# Shaping a nanobody against DNA-directed RNA polymerase

We begin with an aspartate that holds its negative charge on a β-strand, close to a pair of phenylalanines. It belongs to our target, a protein chain from DNA-directed RNA polymerase. Every structure and outcome here is predicted by a model, and no binding has been measured.

The target: MFYLIDVKEKVGVEAQKIKENIRESIEESLEATHTREENGIFLGVTEIKKVGESGDILPEKPEIYFNVEYTALFFQPVPGEILYGTVVDVAEFGPFVRIGPIDALAHISQITAEKMTYNPQQDVIASKDNKLVIQAGDMAIACVANASISKDRMRVNLTMRADGLGLLKWLSKEKAKKKAEKGEAEGKETKAAKKGK

The starting nanobody: QVQLVESGGALVQPGGSLRLSCAASGFTFDYIKDRWYRQAPGKEREWVAYIRPAWDSISYEDSVKGRFTISRDDARNTVYLQMNSLKPEDTAVYYCAKLRTSWFNERIVSWGQGTQVTVSS

Predicted structure:
Amino acid sequence: MFYLIDVKEKVGVEAQKIKENIRESIEESLEATHTREENGIFLGVTEIKKVGESGDILPEKPEIYFNVEYTALFFQPVPGEILYGTVVDVAEFGPFVRIGPIDALAHISQITAEKMTYNPQQDVIASKDNKLVIQAGDMAIACVANASISKDRMRVNLTMRADGLGLLKWLSKEKAKKKAEKGEAEGKETKAAKKGK
Amino acid sequence: QVQLVESGGALVQPGGSLRLSCAASGFTFDYIKDRWYRQAPGKEREWVAYIRPAWDSISYEDSVKGRFTISRDDARNTVYLQMNSLKPEDTAVYYCAKLRTSWFNERIVSWGQGTQVTVSS
């Protein structure tokens, strides 16, 4: 989930990086120093509301500190959330799916009820009959199973083992099959109804 | 565009060592992983190793485990394959490949032209 937070804090700016527009210097400092935190991933400052009139200089630090009020955009995956993403890579333990600013793992056991196997020669994950294949570039719908975020690492695990989840190419084939079955039974009535509008 | 140039292939005696390099040039954002492949005369190209830096993931084909080591130098945009305890069965043309995804989520694999490794008594 993407969300906005209002923040009030002291922001340090390196003296040699201070610009004529102090707001621009503060934005650059915030973007350079923020990492993964308890609120998720910091994506950027959307608005600087207020900057203190003076900066504090500390003898032990090369930075000038300003009191700043700002709004920031964050991204935090939530268990149970349905996400849409691109498979960017595959490995023996599952595909990696890009879900916004991060790559998340769907464990190979969490793809389908069928056994899936990684083929390092072809760099794909496939079912035994090769009817279900995952490779980089495929589009997926998945559910967040769990997420852990720290300063050094974000780890998000996905599952595709539920109705309506999986690769778009699998779901598109299933939808087309169902539409063809309905088209046989209801084709004439559907045309008459659309024409009546 | 990404261009890959392998180097370091040579003729060596059994038990010897070589380090292969794969230098990438051109613009390389959205990078995913590097792979090494090899192709012996009359055989199909086979996978040797990969490195995926984002997840600290490294893997090797069974016949090279413990003898080969894949690594990266991000400053030089270069991937290496350190080959120790070389055997005649390791004789092949070695290729590097770089996997990345375009802005339109297209899978792009860039290949080098290869470097010859020959292990002969």

Numbering is sequential along each chain, with no antibody scheme. Our aspartate is target D89, and the phenylalanines are F93 and F96. Each step mutates the best binder so far, which we call the reference.

## 1. K33R/N105V

Binder K33, in CDR1, forms salt bridges with target D89 and D123 and hydrogen-bonds to the V90 backbone. Binder N105, in CDR3, hydrogen-bonds to target T86. The double mutant ranks far lower and is dropped. The model cannot place it reliably, and we cannot tell which mutation is responsible.

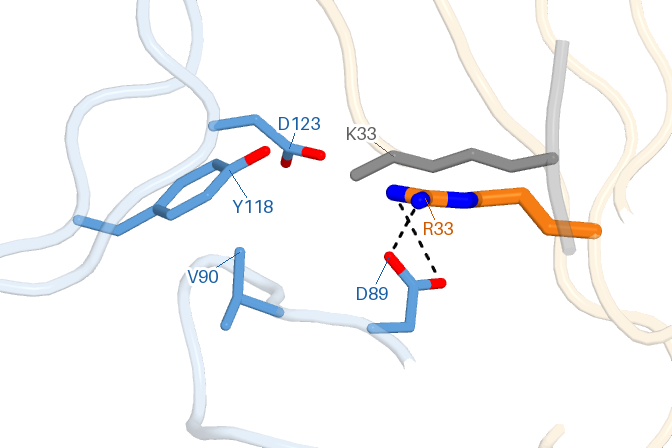
K33R near target D89, V90 and D123, with the old side chain gray, the new one orange and target residues blue. Each close-up shows one of several predicted models, with close polar atoms joined by dashes; the text counts only contacts that most of the models share.

## 2. R52Y

In CDR2, binder R52 pairs with target D89 and D103 and lies against F96. Tyrosine scores far below the reference, which stays. No dependable pose emerges, perhaps because this interface cannot spare the salt bridges.

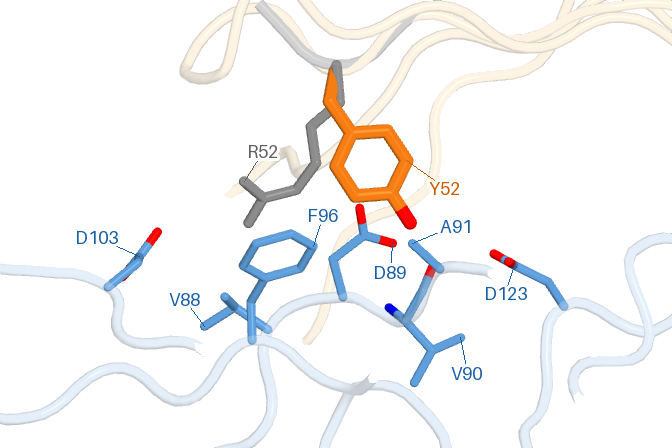
R52Y laid onto the earlier design's pose, near target D89, F96 and D103.

## 3. I32Y

Binder I32, in CDR1, rests on target V88 and D89. Tyrosine is expected to reduce affinity, so isoleucine remains. The variant's position is uncertain; the ring may be too bulky here.

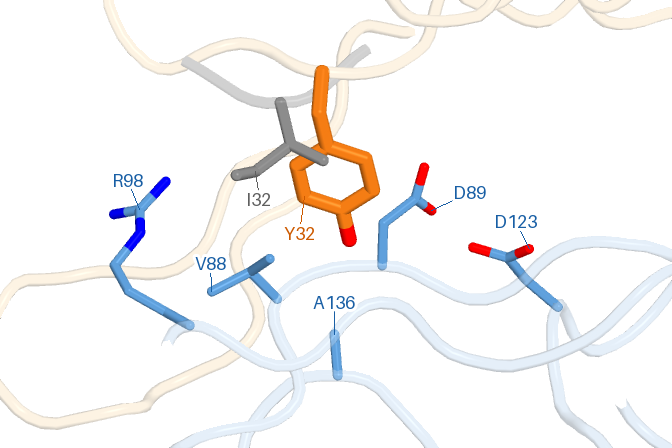
I32Y beside target V88, D89 and R98.

## 4. S57L/T101V

Binder S57, in CDR2, grazes target F93, as binder T101, in CDR3, does target V88. The pair ranks higher and becomes the reference. L57 now lies against target F93 and F96, and V101 against target V88 and A136. Replacing hydroxyls with hydrocarbon plausibly suits these nonpolar patches, though we cannot divide the credit.

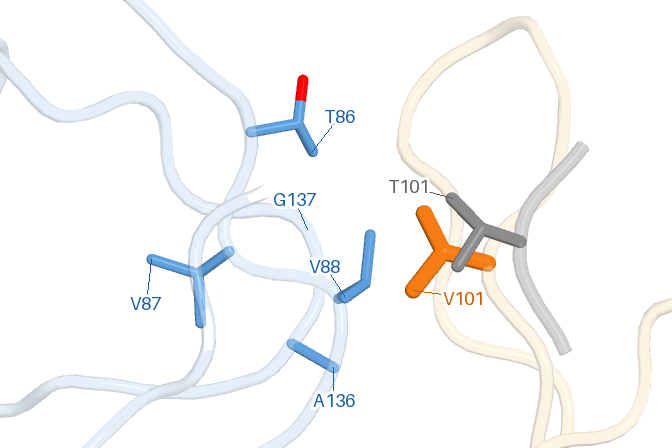
T101V near target V88 and A136.

## 5. R52Y

We try this mutation on the new reference, where binder R52 still bridges to target D89 and D103 and touches F96. It is predicted to stabilize the complex greatly, and we carry it forward.

Y52 hydrogen-bonds to target D89 and spreads over A91, F93 and F96. Binder W55, V101 and R107 gain hydrogen bonds involving backbone atoms, while K33 loses some contacts. Tyrosine seems to serve both sides of this site, with a hydroxyl for the acid and a ring for the phenylalanines. Why the reversal from step 2? The only difference is S57L/T101V, which may anchor the loops enough for the ring to settle.

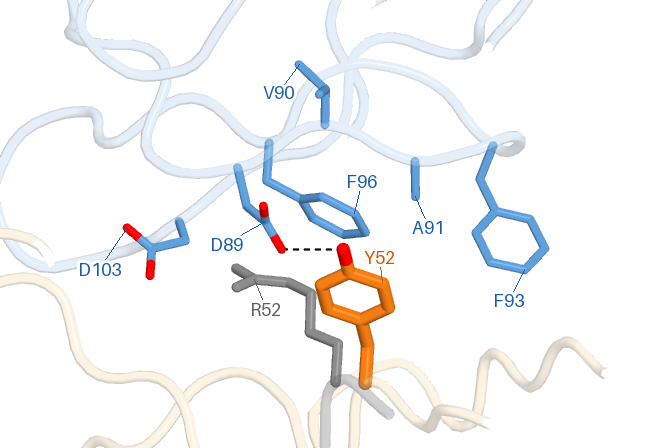
R52Y among target D89, A91, F93 and F96.

## 6. Y52K/L57K

Binder Y52 and L57 both cover target F93 and F96. With lysine at each, the design ranks far lower, and we discard it. It has no trustworthy pose; two flexible, charged side chains are probably a poor cover for aromatic rings.

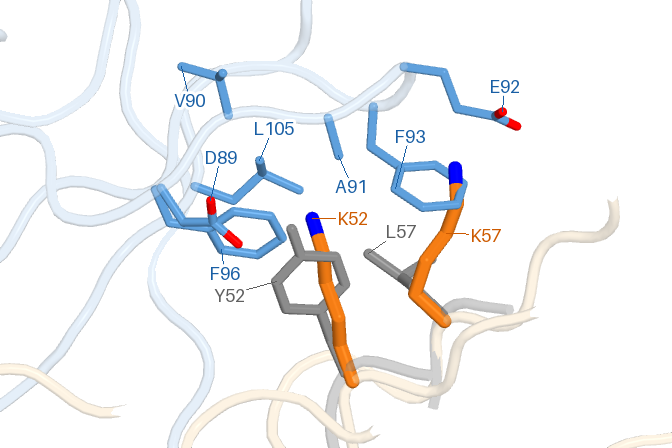
Y52K/L57K laid onto the earlier design's pose, near target D89, F93 and F96.

## 7. A54Y/V101R

Binder A54, in CDR2, makes backbone hydrogen bonds with target R153 and R155. Binder V101 makes one with target R98 and touches V88. The variant scores far below the reference and is set aside.

Y54 reaches target M154, and R101 bonds to the backbone of target V88. However, their positions lose the bonds to target R153 and R98, and binder D56 loses its salt bridge to R153. The larger side chains may push the loops out of place.

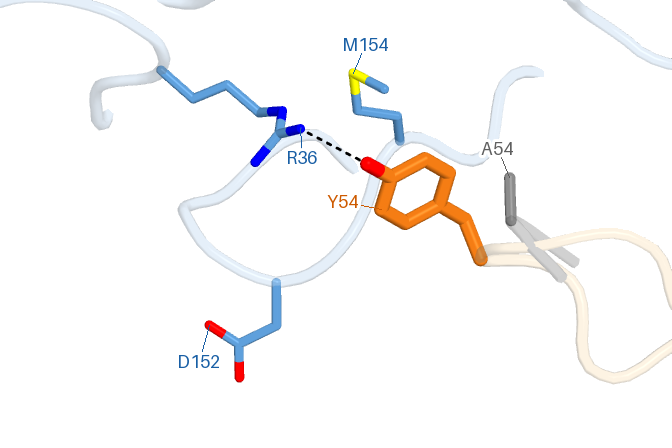
A54Y near target R36, D152 and M154.

## 8. R35W/W103L/N105V

Binder R35, in CDR1, and W103, in CDR3, have no lasting target contact, while N105 only brushes target T86, V87 and G137. Together the mutations are expected to enhance affinity, and all three join the reference.

V105 settles against target T86 and R98, L103 skims R98, and W35 still has no steady partner. Binder D30 gains a salt bridge to target R36, and binder I32 meets target F96 and D103. Valine's packing is a plausible contributor, but no variant isolates it.

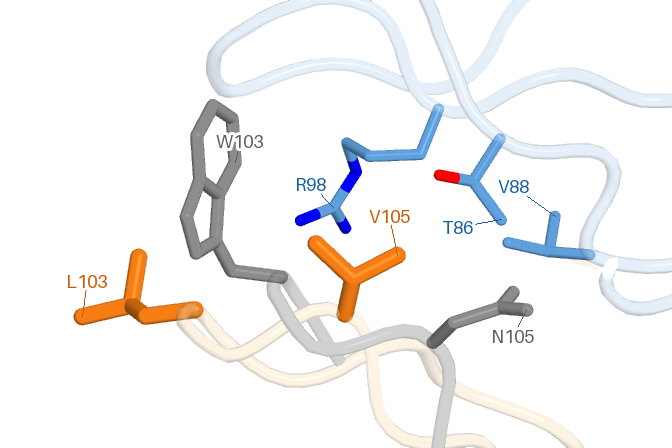
N105V/W103L near target T86, V88 and R98, with the old binder laid onto the new pose.

## 9. I32V/W55F

Binder I32 touches target F96 and D103. Binder W55, in CDR2, spans target F96, D103, A104, L105 and R155 and hydrogen-bonds to N157. Shrinking both is predicted to destabilize the complex severely, so neither change stays.

V32 touches target V88 instead, and F55 keeps only target F96, A104 and L105. Phenylalanine lacks tryptophan's reach and ring NH, which may explain part of the loss.

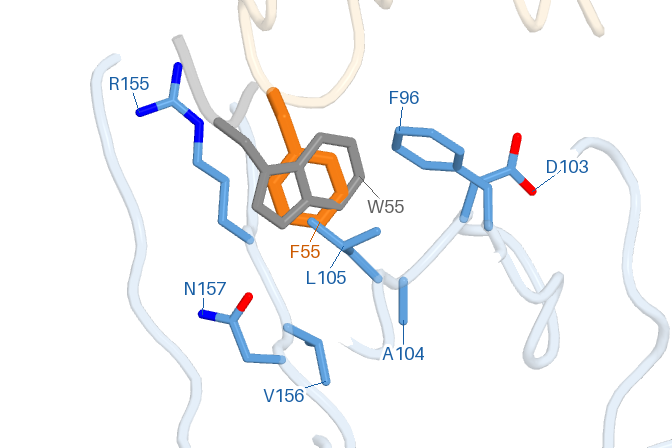
W55F near target F96, L105, R155 and N157.

## 10. R107Y

In CDR3, binder R107 forms a salt bridge with target D89 and bonds to the V88 backbone. Tyrosine ranks far lower, and we keep arginine. Y107 bonds to the backbone of target V87 and leans on V88 and A136, but the salt bridge goes, as do contacts of binder V101 and V105 with target R98. The new packing apparently cannot replace the charge.

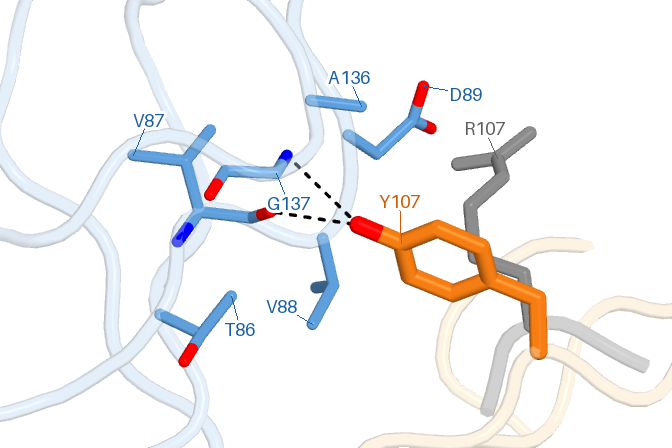
R107Y beside target V87, V88, D89 and A136.

## 11. L103F

Binder L103 has only a glancing contact with target R98. Phenylalanine scores about level with the reference, which stays. The ring is just as loosely engaged, suggesting a peripheral position, although binder W55 gains a bond to the backbone of target V156.

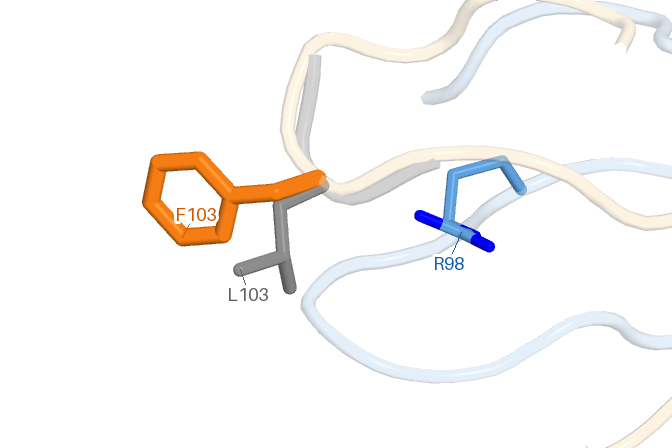
L103F beside target R98.

## 12. Y52R/L57I

Binder Y52 bonds to target D89 and covers A91, F93 and F96; binder L57 rests on F93. These mutations are expected to reduce affinity sharply and are not kept. R52 pairs with target D89 and touches F96, and I57 still meets F93, but the pose shifts and binder W55 loses its bond to target N157. Either mutation could be disturbing CDR2.

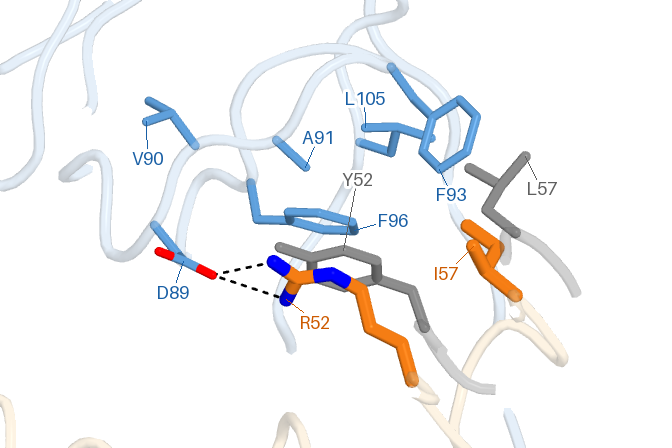
Y52R/L57I near target D89, F93 and F96.

## 13. Y52W/W55T

Binder Y52 and W55 share target F96 and hydrogen-bond to target D89 and N157, respectively. The variant ranks far lower, leaving the reference unchanged. The model finds no convincing arrangement. Tryptophan may crowd position 52, while threonine could cover little of what W55 does.

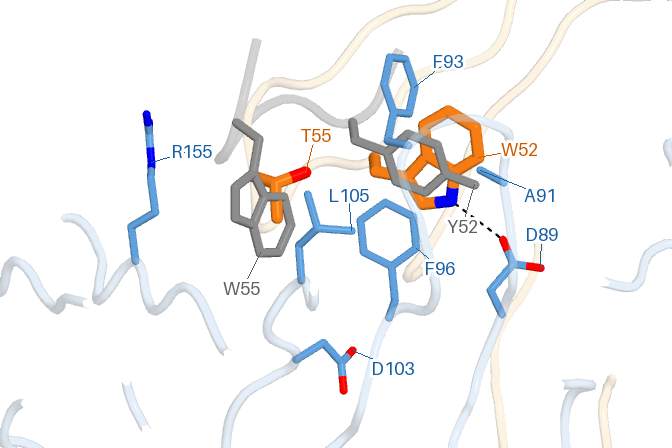
Y52W/W55T near target D89, F96, L105 and R155.

## 14. P53Q/L99G

Binder P53, in CDR2, scarcely reaches target R153, and binder L99, in CDR3, lies against target D89. A large predicted destabilization rules this pair out. There is no reliable pose to inspect, but removing proline and introducing glycine could each loosen a loop.

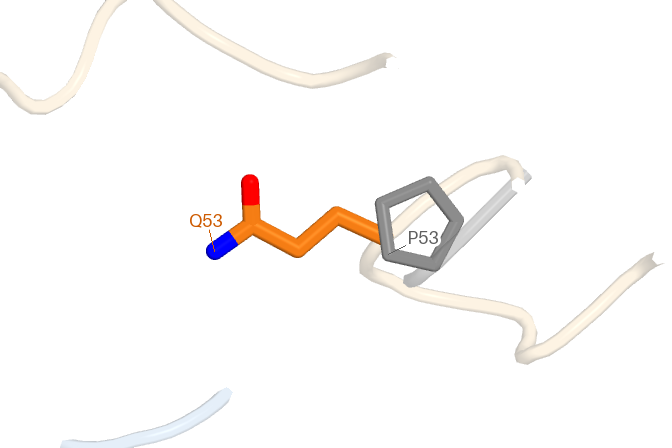
P53Q, with no target residue close enough to be drawn.

## 15. Y52M

Here we change only binder Y52, which contacts target D89, A91, F93 and F96. Methionine scores far below the reference, so tyrosine stays. M52 retains only target F96, and binder D30 and I32 lose contacts too. Hydrophobicity alone seems insufficient without the ring and hydroxyl.

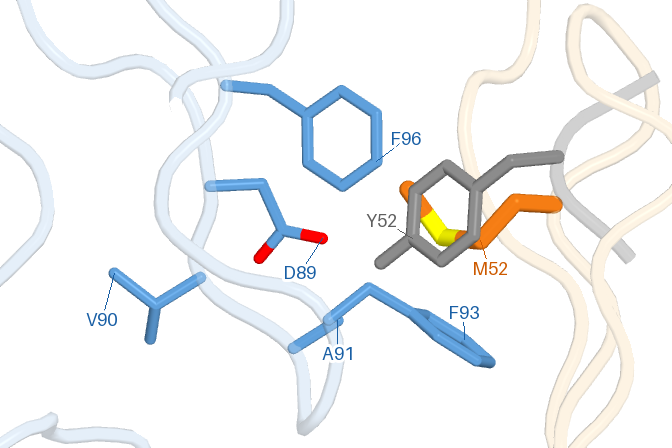
Y52M among target D89, A91, F93 and F96.

## 16. L57I

Binder L57 sits on target F93, and isoleucine moves its branch point nearer the backbone. The design ranks far lower, and leucine remains. I57 still touches F93, so the local contact does not explain the drop. Binder W55 trades its hydrogen bond with target N157 for packing and leaves D103, which may reflect a nudged loop.

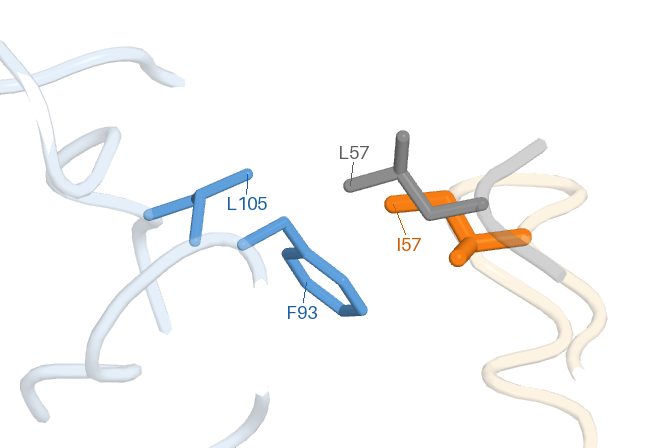
L57I beside target F93 and L105.

## 17. K33R/L57W

Binder K33 pairs with target D89, and binder L57 contacts target F93. Enlarging both is expected to reduce affinity greatly, so the reference holds. R33 keeps the salt bridge and W57 covers target E92 and F93, yet binder D30, I32 and W55 lose contacts. The extra bulk may unseat these neighbors.

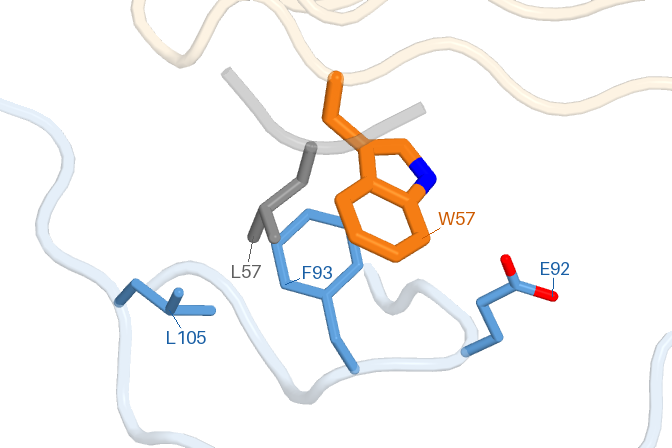
L57W near target E92, F93 and L105.

## What this target wants

The best design comes from step 8, carries R35W/R52Y/S57L/T101V/W103L/N105V, and ranks far higher than the start, with a confidently predicted interface.

Its sequence: QVQLVESGGALVQPGGSLRLSCAASGFTFDYIKDWWYRQAPGKEREWVAYIYPAWDLISYEDSVKGRFTISRDDARNTVYLQMNSLKPEDTAVYYCAKLRVSLFVERIVSWGQGTQVTVSS

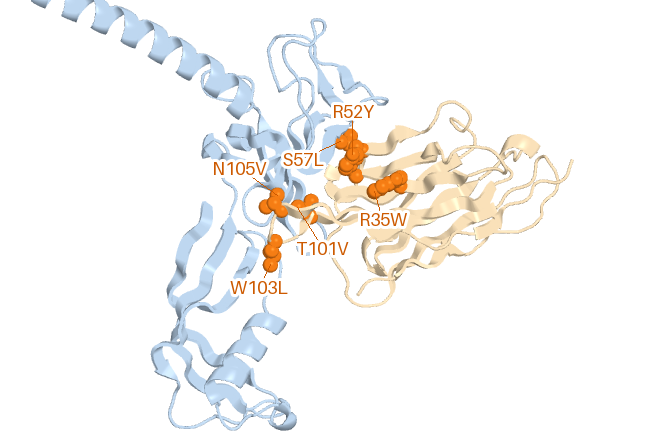
The final complex, with the target pale blue, the binder pale orange and side chains that differ from the start as orange spheres.

The predictions favor a CDR2 that covers target F93 and F96. That means tyrosine at binder position 52, also bonding to target D89; tryptophan at 55, reaching target N157; and leucine at 57. Tyrosine is favored only once S57L/T101V is present, so a rejected mutation can deserve another try when its surroundings change.

Around this core, the favored design offers positive binder K33 and R107 to target D89, and negative binder D30 and D56 to target arginines. Compact nonpolar side chains at binder 32, 101 and 105 lie against the target's strands, while 103 accepts leucine or phenylalanine.

The predictions disfavor methionine at binder 52, isoleucine at 57, and tyrosine in place of R107. From combined mutations, with less certain blame, they also argue against lysines over the aromatic patch, shrinking W55, adding bulk at 33, 54, 57 or 101, and making the loops more flexible.